# Tuning a nanobody against a DNA-binding protein from Bacilli

The target was a DNA-binding protein from Bacilli, or possibly one domain of it: MMLLPIRSRVLHFIATEKSAHITEVMAGLEADYGSERQFTRANFVEHLLSLKENGLIDEESHLMTEEGDLQIVYAINDEGINTINKYLPKKWRLNG

The starting binder was a 116-residue nanobody (VHH): EVQLVESGGGLVQAGGSLRLSCAASGSDFSINTMGWYRQAPGKQRVVVASITSGGVIVYSNSVKGRFTISRDNAKNTVYLQMNSLKPEDTAVYYCWLRDDYGTFYWGQGTQVTVSS

The predicted pose of the binder on its target:
Amino acid sequence: MMLLPIRSRVLHFIATEKSAHITEVMAGLEADYGSERQFTRANFVEHLLSLKENGLIDEESHLMTEEGDLQIVYAINDEGINTINKYLPKKWRLNG
Amino acid sequence: EVQLVESGGGLVQAGGSLRLSCAASGSDFSINTMGWYRQAPGKQRVVVASITSGGVIVYSNSVKGRFTISRDNAKNTVYLQMNSLKPEDTAVYYCWLRDDYGTFYWGQGTQVTVSS
Repeated sequence: MMLLPIRSRVLHFIATEKSAHITEVMAGLEADYGSERQFTRANFVEHLLSLKENGLIDEESHLMTEEGDLQIVYAINDEGINTINKYLPKKWRLNG
Repeated sequence: EVQLVESGGGLVQAGGSLRLSCAASGSDFSINTMGWYRQAPGKQRVVVASITSGGVIVYSNSVKGRFTISRDNAKNTVYLQMNSLKPEDTAVYYCWLRDDYGTFYWGQGTQVTVSS
């Protein structure tokens, strides 16, 4: 299967799950992207921040890990869905 | 309204097992992420395990290999099988559901006590 760029796949993952935090995103994408050098938490922080700053996902809630990390739960918004349906290849679209 | 009812807690000796169940109503659980928090005495409530609607599973590091989360969408129920229990696992365990907007709901909790 031809893979999306990782940031686009992050957006798509959050859209299909409706909401996710970074650990869920990374767990969900590991099978397809986990061997890539850029598959790091730091890069996924940057992907999520970029998607939020571009208005495609929203910070909605948070949780605390046992390690003391605050993880932000991001929810998909209408602009994120529209972006998927306008720009992603047909097989990835969520027109429904 | 979303309602979550936990069961299966109790007192168990170290090394033992318990299975927690959480029945949910008032939402379409086939599309929601569900999971478990725990809160030990004097500590913050922290995530133990989650399972997304697509089947993506996340565990805290302290429970990997010992706990297994699963879901039965036909029964609107999530389970937590807890094996090789340690005194450090003693806590109130809360089932939670995350809705389409990312908002968490949780139940009243069930006490798990692991004696040494």

Numbering runs sequentially along each chain, without an antibody scheme. Nothing here was measured: the structures are models, and every effect on binding is a computational judgement of the predicted interface.

The site had a helical face and an adjoining set of strands. On the helical face, the binder's CDR2 hydrogen-bonded to target E17 and lay against F13, T23, E24, A27 and G28. In CDR3, R98 reached target S19, E24 and V73, while G102 and F104 met the strands around S61. The binder's framework ran along target L63 to E67, with a backbone pairing between V47 and target M64 and a salt bridge between R38 and target E66.

Each step was made on, and compared with, the parent sequence, meaning the best design so far. Substitutions were discarded unless described as kept.

## CDR2 and CDR3 around target E17 and E24

Step 1 introduced T52M in CDR2, and the modelled interface improved greatly. Threonine had hydrogen-bonded to target E17 and rested against E17 and E24. Methionine gave up the hydrogen bond but kept both neighbours and also reached target F13 and A20. Its long, flexible side chain probably covered a nonpolar patch that threonine was too short to reach. M52 was kept.

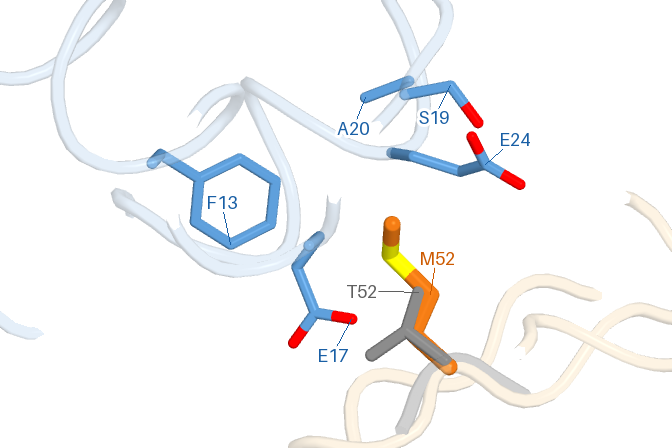
T52M beside target F13, E17, A20 and E24, with the old side chain gray, the new one orange and target residues blue. Here and below, any dashes link polar atoms that lie close in one sampled model; some don't hold up in repeat predictions, and the text doesn't count them.

Step 2 combined R98K, D100G and F104M in CDR3 and was predicted to impair binding severely. Lysine retained the hydrogen bonds to target S19 but lost arginine's salt bridge to E24 and its contact with V73. G100 only grazed target K18, and M104 no longer sat against target S61, L63 and V73. Losing either the guanidinium group or the aromatic ring could have been costly, but their effects were not separated.

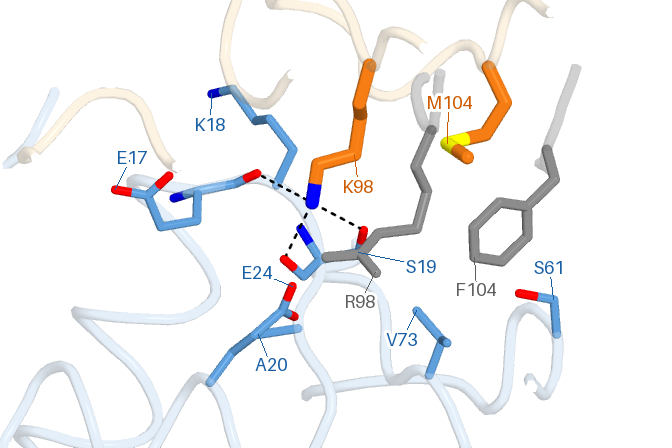
R98K and F104M with target S19, E24, S61 and V73.

Step 3, T33V in CDR1, was expected to give a weaker binder. Threonine had lightly brushed target E17 and E24, and valine brushed only E24. Nearby, M52 lost target A20, and S53 lost its backbone hydrogen bond to target E17. The two side chains are similar in size, so the hydroxyl may have helped to position CDR2 or simply suited the acidic surroundings.

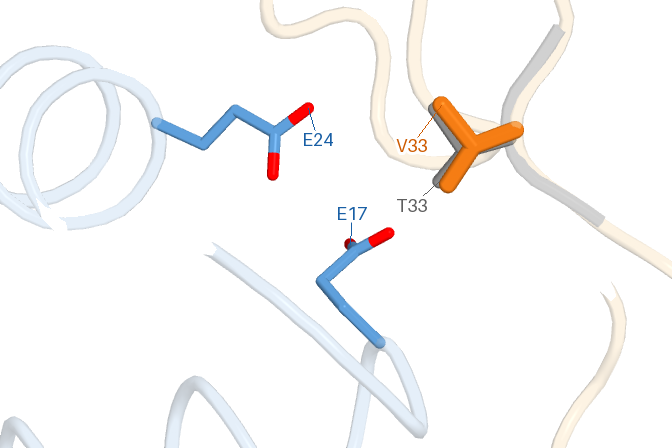
T33V near target E17 and E24.

With S50E, G54R and G102K in step 4, the modelled interface deteriorated. S50 had hydrogen-bonded to target E24, whereas E50 bonded to target H21 and placed its negative charge beside E24. R54 traded a backbone hydrogen bond to target E17 for a salt bridge, and K102 traded one to target S61 for contact with E60. Charge repulsion and the lost backbone bonds plausibly outweighed the gains.

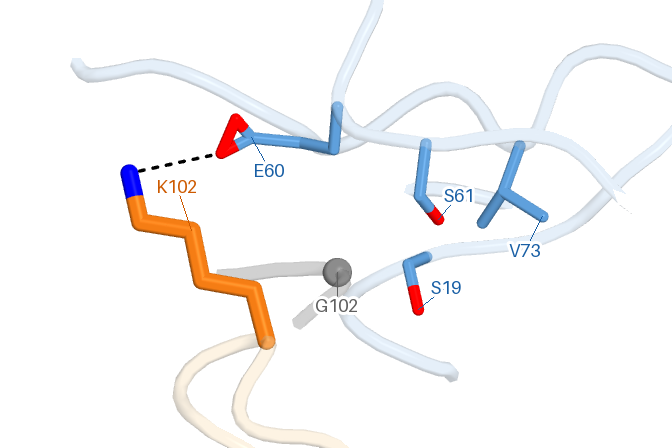
G102K among target S19, E60, S61 and V73.

Step 5 made I31A, R98I and G102E, a set predicted to be highly damaging. The nanobody adopted a different pose, with A31 making no lasting contact, I98 against target L70 and I72, and E102 engaging target R41 and Y74. Isoleucine cannot reproduce arginine's polar links to target S19 and E24, which may have helped to release the original pose.

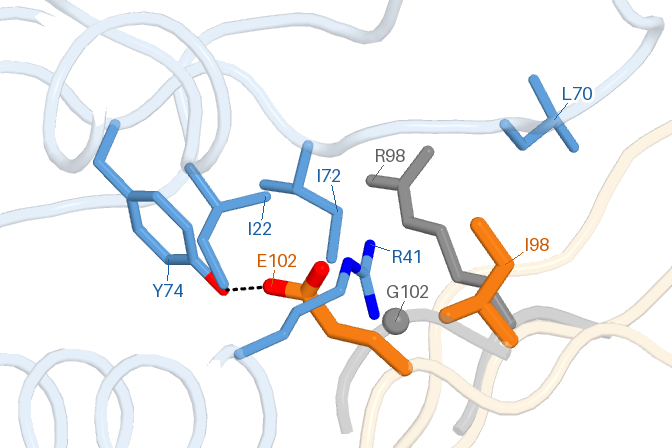
R98I and G102E with target R41, L70, I72 and Y74, the old binder superimposed on the new pose.

V58T, Y101K and F104Y, in step 6, were predicted to impair binding. T58 touched target T23 and E24 as valine had, and K101 stayed at the fringe of target E60 and A75. Y104 held on to target S61 and V73 but lost L63. These small contact changes did not clearly explain the result.

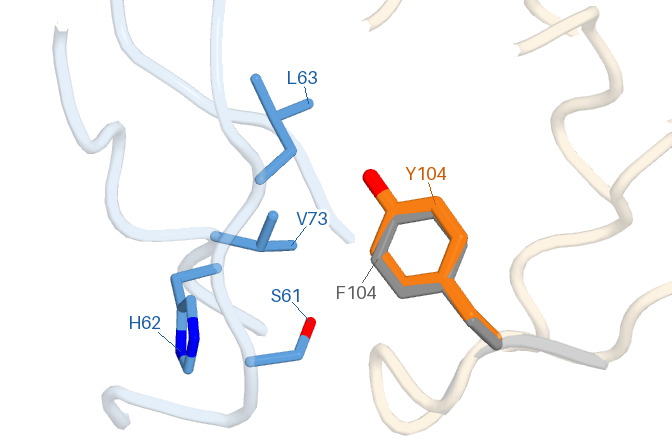
F104Y beside target S61, H62, L63 and V73.

Step 7 brought M52T, V58F and Y101R, and the design was expected to be a much weaker binder. Threonine recovered its hydrogen bond to target E17 but lacked methionine's contacts with F13, A20 and E24. F58 kept target T23 and lost E24, while R101 remained peripheral. The reversal at 52 agreed with step 1, though the other substitutions may have contributed.

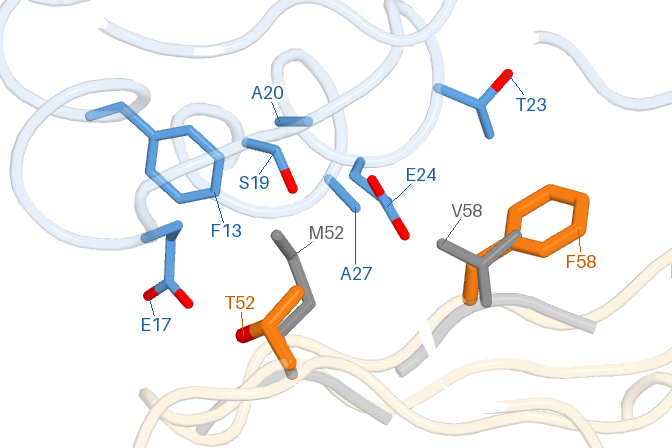
M52T and V58F with target F13, E17, A20, T23 and E24.

Step 8 tested M52F alone, and the modelled interface deteriorated sharply. The ring touched target F13, E17 and E24 but missed A20, and binder S53 and G54 lost their hydrogen bonds to E17. Hydrophobicity was apparently not enough: a rigid ring may have displaced the loop where methionine could bend to fit.

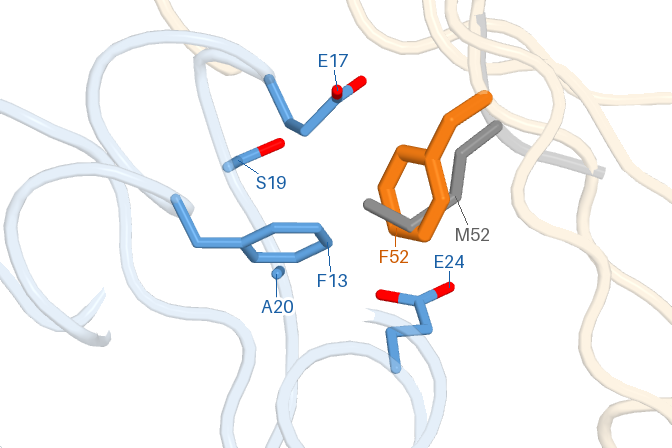
M52F among target F13, E17, A20 and E24.

In step 9, R98Q, Y101D and F104L were predicted to be severely damaging. The parent sequence had R98 paired with target E24 and F104 on the strands, but the variant could not be placed reliably, so its contacts were unknown. Removing a positive charge and adding a negative one seems a poor match for this glutamate-rich surface.

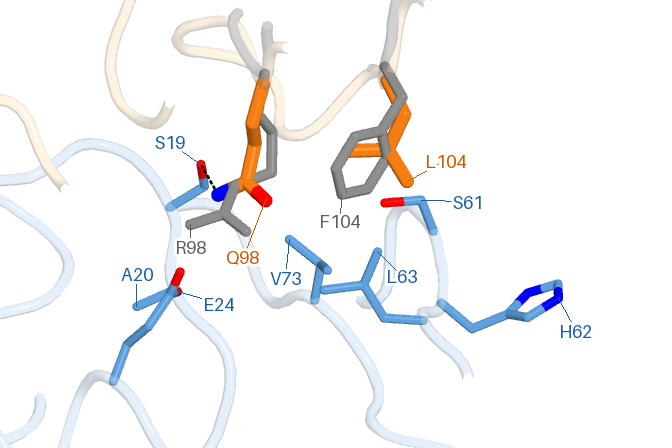
R98Q and F104L with target S19, E24, S61, L63 and V73.

Step 10 joined M34V, M52T and V58F and was predicted to impair binding greatly. Position 34 made no consistent target contact before or after. T52 bonded to target E17 but gave up F13 and A20, and both F58 and S50 lost their interactions with target E24. The shared pair of M52T and V58F was a likely cause here and in step 7.

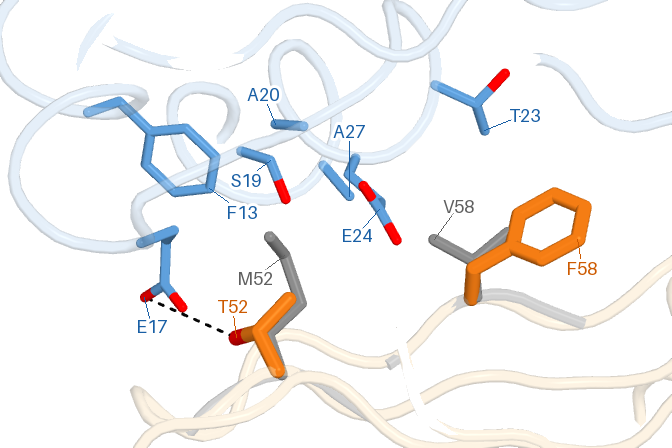
M52T and V58F near target F13, A20, T23, E24 and A27.

Step 11 was S50V, and a weaker binder was expected. Valine lay against target E24 but could not replace serine's hydrogen bond to it, and M52 lost target A20. A small hydroxyl appeared to suit this carboxylate better than a branched nonpolar group.

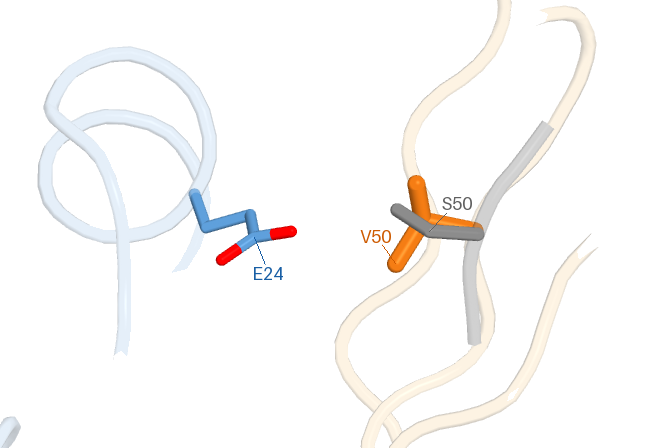
S50V next to target E24.

## The binder loops around target T16 to S19

Step 12 introduced T33F, D100W and G102Y, which were predicted to be very damaging. Beforehand, T33 had skimmed target E17 and E24, D100 had leaned on target K18, and the G102 backbone had bonded to target S61. No dependable pose emerged afterwards. Crowding by the large aromatic side chains was a possible cause, with no contacts to confirm it.

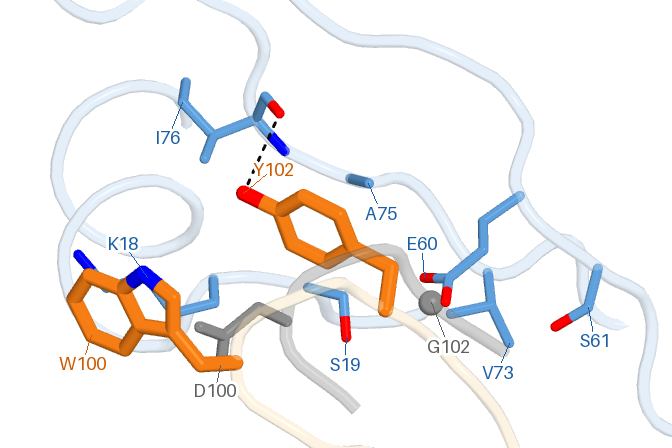
G102Y and D100W with target K18, S19, E60, S61 and V73.

Step 13 introduced I31R, S53I and Y101H, which were predicted to improve binding. I53 lost serine's side-chain hydrogen bond to target E17, but preserved the backbone bond and rested against that glutamate. R31 had no persistent contact, H101 stayed marginal, and D100 lost its contact with target K18. The added packing at 53 was the most visible gain, although no variant isolated it. All three substitutions were kept alongside M52.

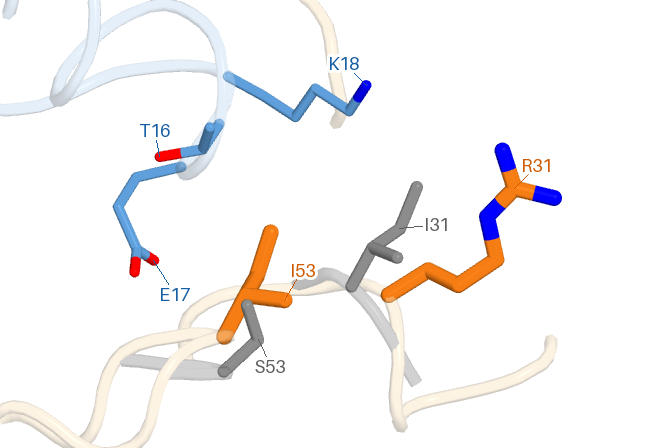
S53I and I31R near target T16, E17 and K18.

After M52T, V56Q and G102I in step 14, the modelled interface deteriorated drastically. The pose changed, with positions 52 and 56 leaving the surface around target F13, and I102 meeting target L49 and I72 in place of S61. Making both of those CDR2 side chains polar may have undone the fit to the helical face, but G102I could also have driven the move.

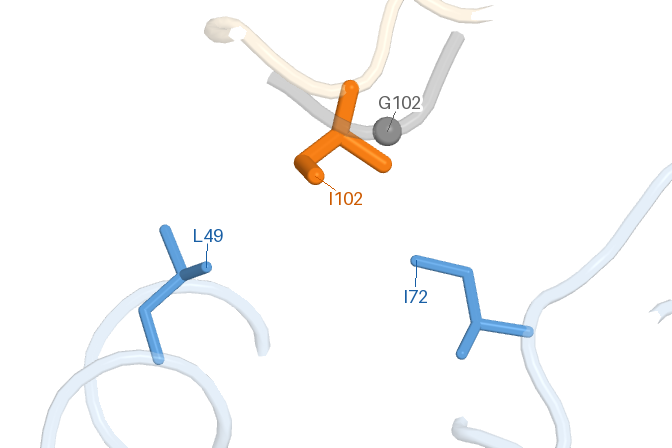
G102I with target L49 and I72, the old binder superimposed on the new pose.

Step 15 combined M52F, I53S and G54Y and was expected to give a far weaker binder. F52 retained only target E24. S53 scarcely reached target E17, and Y54 lay against it without glycine's backbone hydrogen bond. V56 also lost target F13 and G28. As in step 8, extra bulk seemed to unseat CDR2, and new contacts with target K18, L63 and E67 did not compensate.

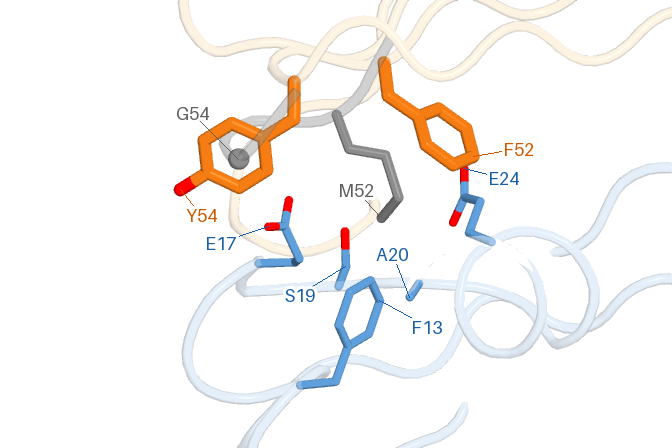
M52F and G54Y beside target F13, E17, A20 and E24.

Step 16, G54N, was predicted to be tolerated, with essentially no change. Asparagine preserved the backbone hydrogen bond to target E17 and added a side-chain bond and packing, while I53 gained contact with target K18. The new polar interaction may only have repaid the cost of displacing water. The parent sequence retained G54.

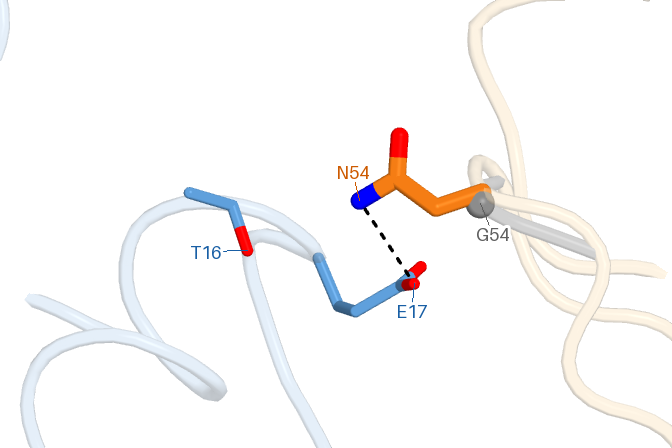
G54N next to target T16 and E17.

## CDR2 side chains facing target E24

M52R, in step 17, was predicted to impair binding severely. Arginine formed salt bridges with target E17 and E24 and bonded to the backbone of E17 and S19. However, methionine's contacts with target F13 and A20 disappeared, S50 lost its bond to target E24, and I53 lost its hold on target E17. The charge pairing probably came at the expense of nonpolar packing and of neighbours already using those glutamates.

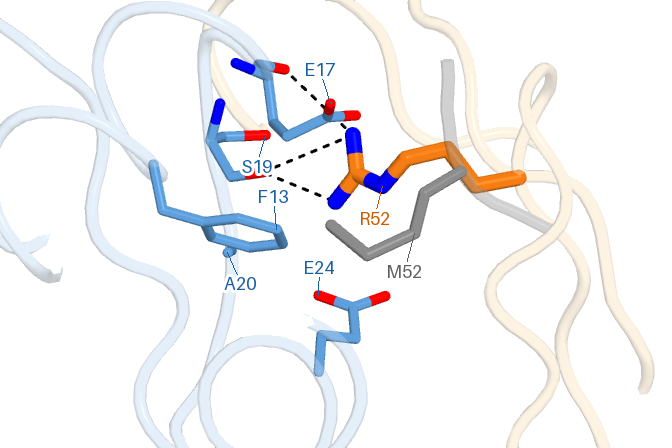
M52R among target F13, E17, S19, A20 and E24.

Step 18 made S50K, and the modelled interface deteriorated greatly. A salt bridge to target E24 replaced serine's hydrogen bond. R98 lost its bond to the backbone of target S19 and gained a salt bridge to E60, while framework Q44 and V47 lost contact with target M64 and T65, respectively. Lysine was probably too long for this spot, despite its complementary charge.

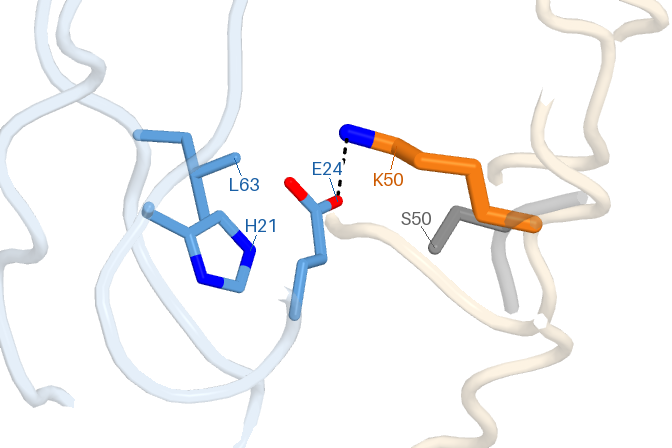
S50K with target H21, E24 and L63.

## The whole interface

The best design came from step 13 and carried I31R, T52M, S53I and Y101H. It was expected to be a much stronger binder than the starting nanobody.

Its sequence was: EVQLVESGGGLVQAGGSLRLSCAASGSDFSRNTMGWYRQAPGKQRVVVASIMIGGVIVYSNSVKGRFTISRDNAKNTVYLQMNSLKPEDTAVYYCWLRDDHGTFYWGQGTQVTVSS

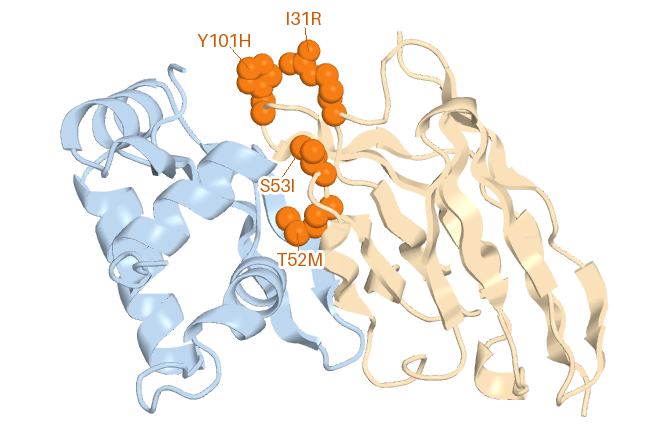
The final complex, with the target pale blue, the binder pale orange and side chains that differ from the start as orange spheres.

The predictions favored a flexible, nonpolar side chain at binder position 52, reaching target F13 and A20. Methionine did far better there than threonine, phenylalanine or arginine. Around it, they favored a small hydrogen-bonding serine at 50, threonine over valine at 33, and backbone bonds from 53 and 54 to target E17. Isoleucine at 53 belonged to an advantageous combination, and 54 accepted glycine or asparagine.

The favored design also retained compact, nonpolar V56 and V58 on the helical face, R98 bridging target S19 and E24, and G102 and aromatic F104 on the strands. These were changed only in combinations, so their individual requirements are less certain. The framework residues along target L63 to E67 were never substituted.

The predictions argued against bulky rings or long charged side chains in the middle of the CDR2 contact, and against an acidic residue beside target E24. Even on this acidic site, they favored close fit and intact backbone hydrogen bonds over added salt bridges.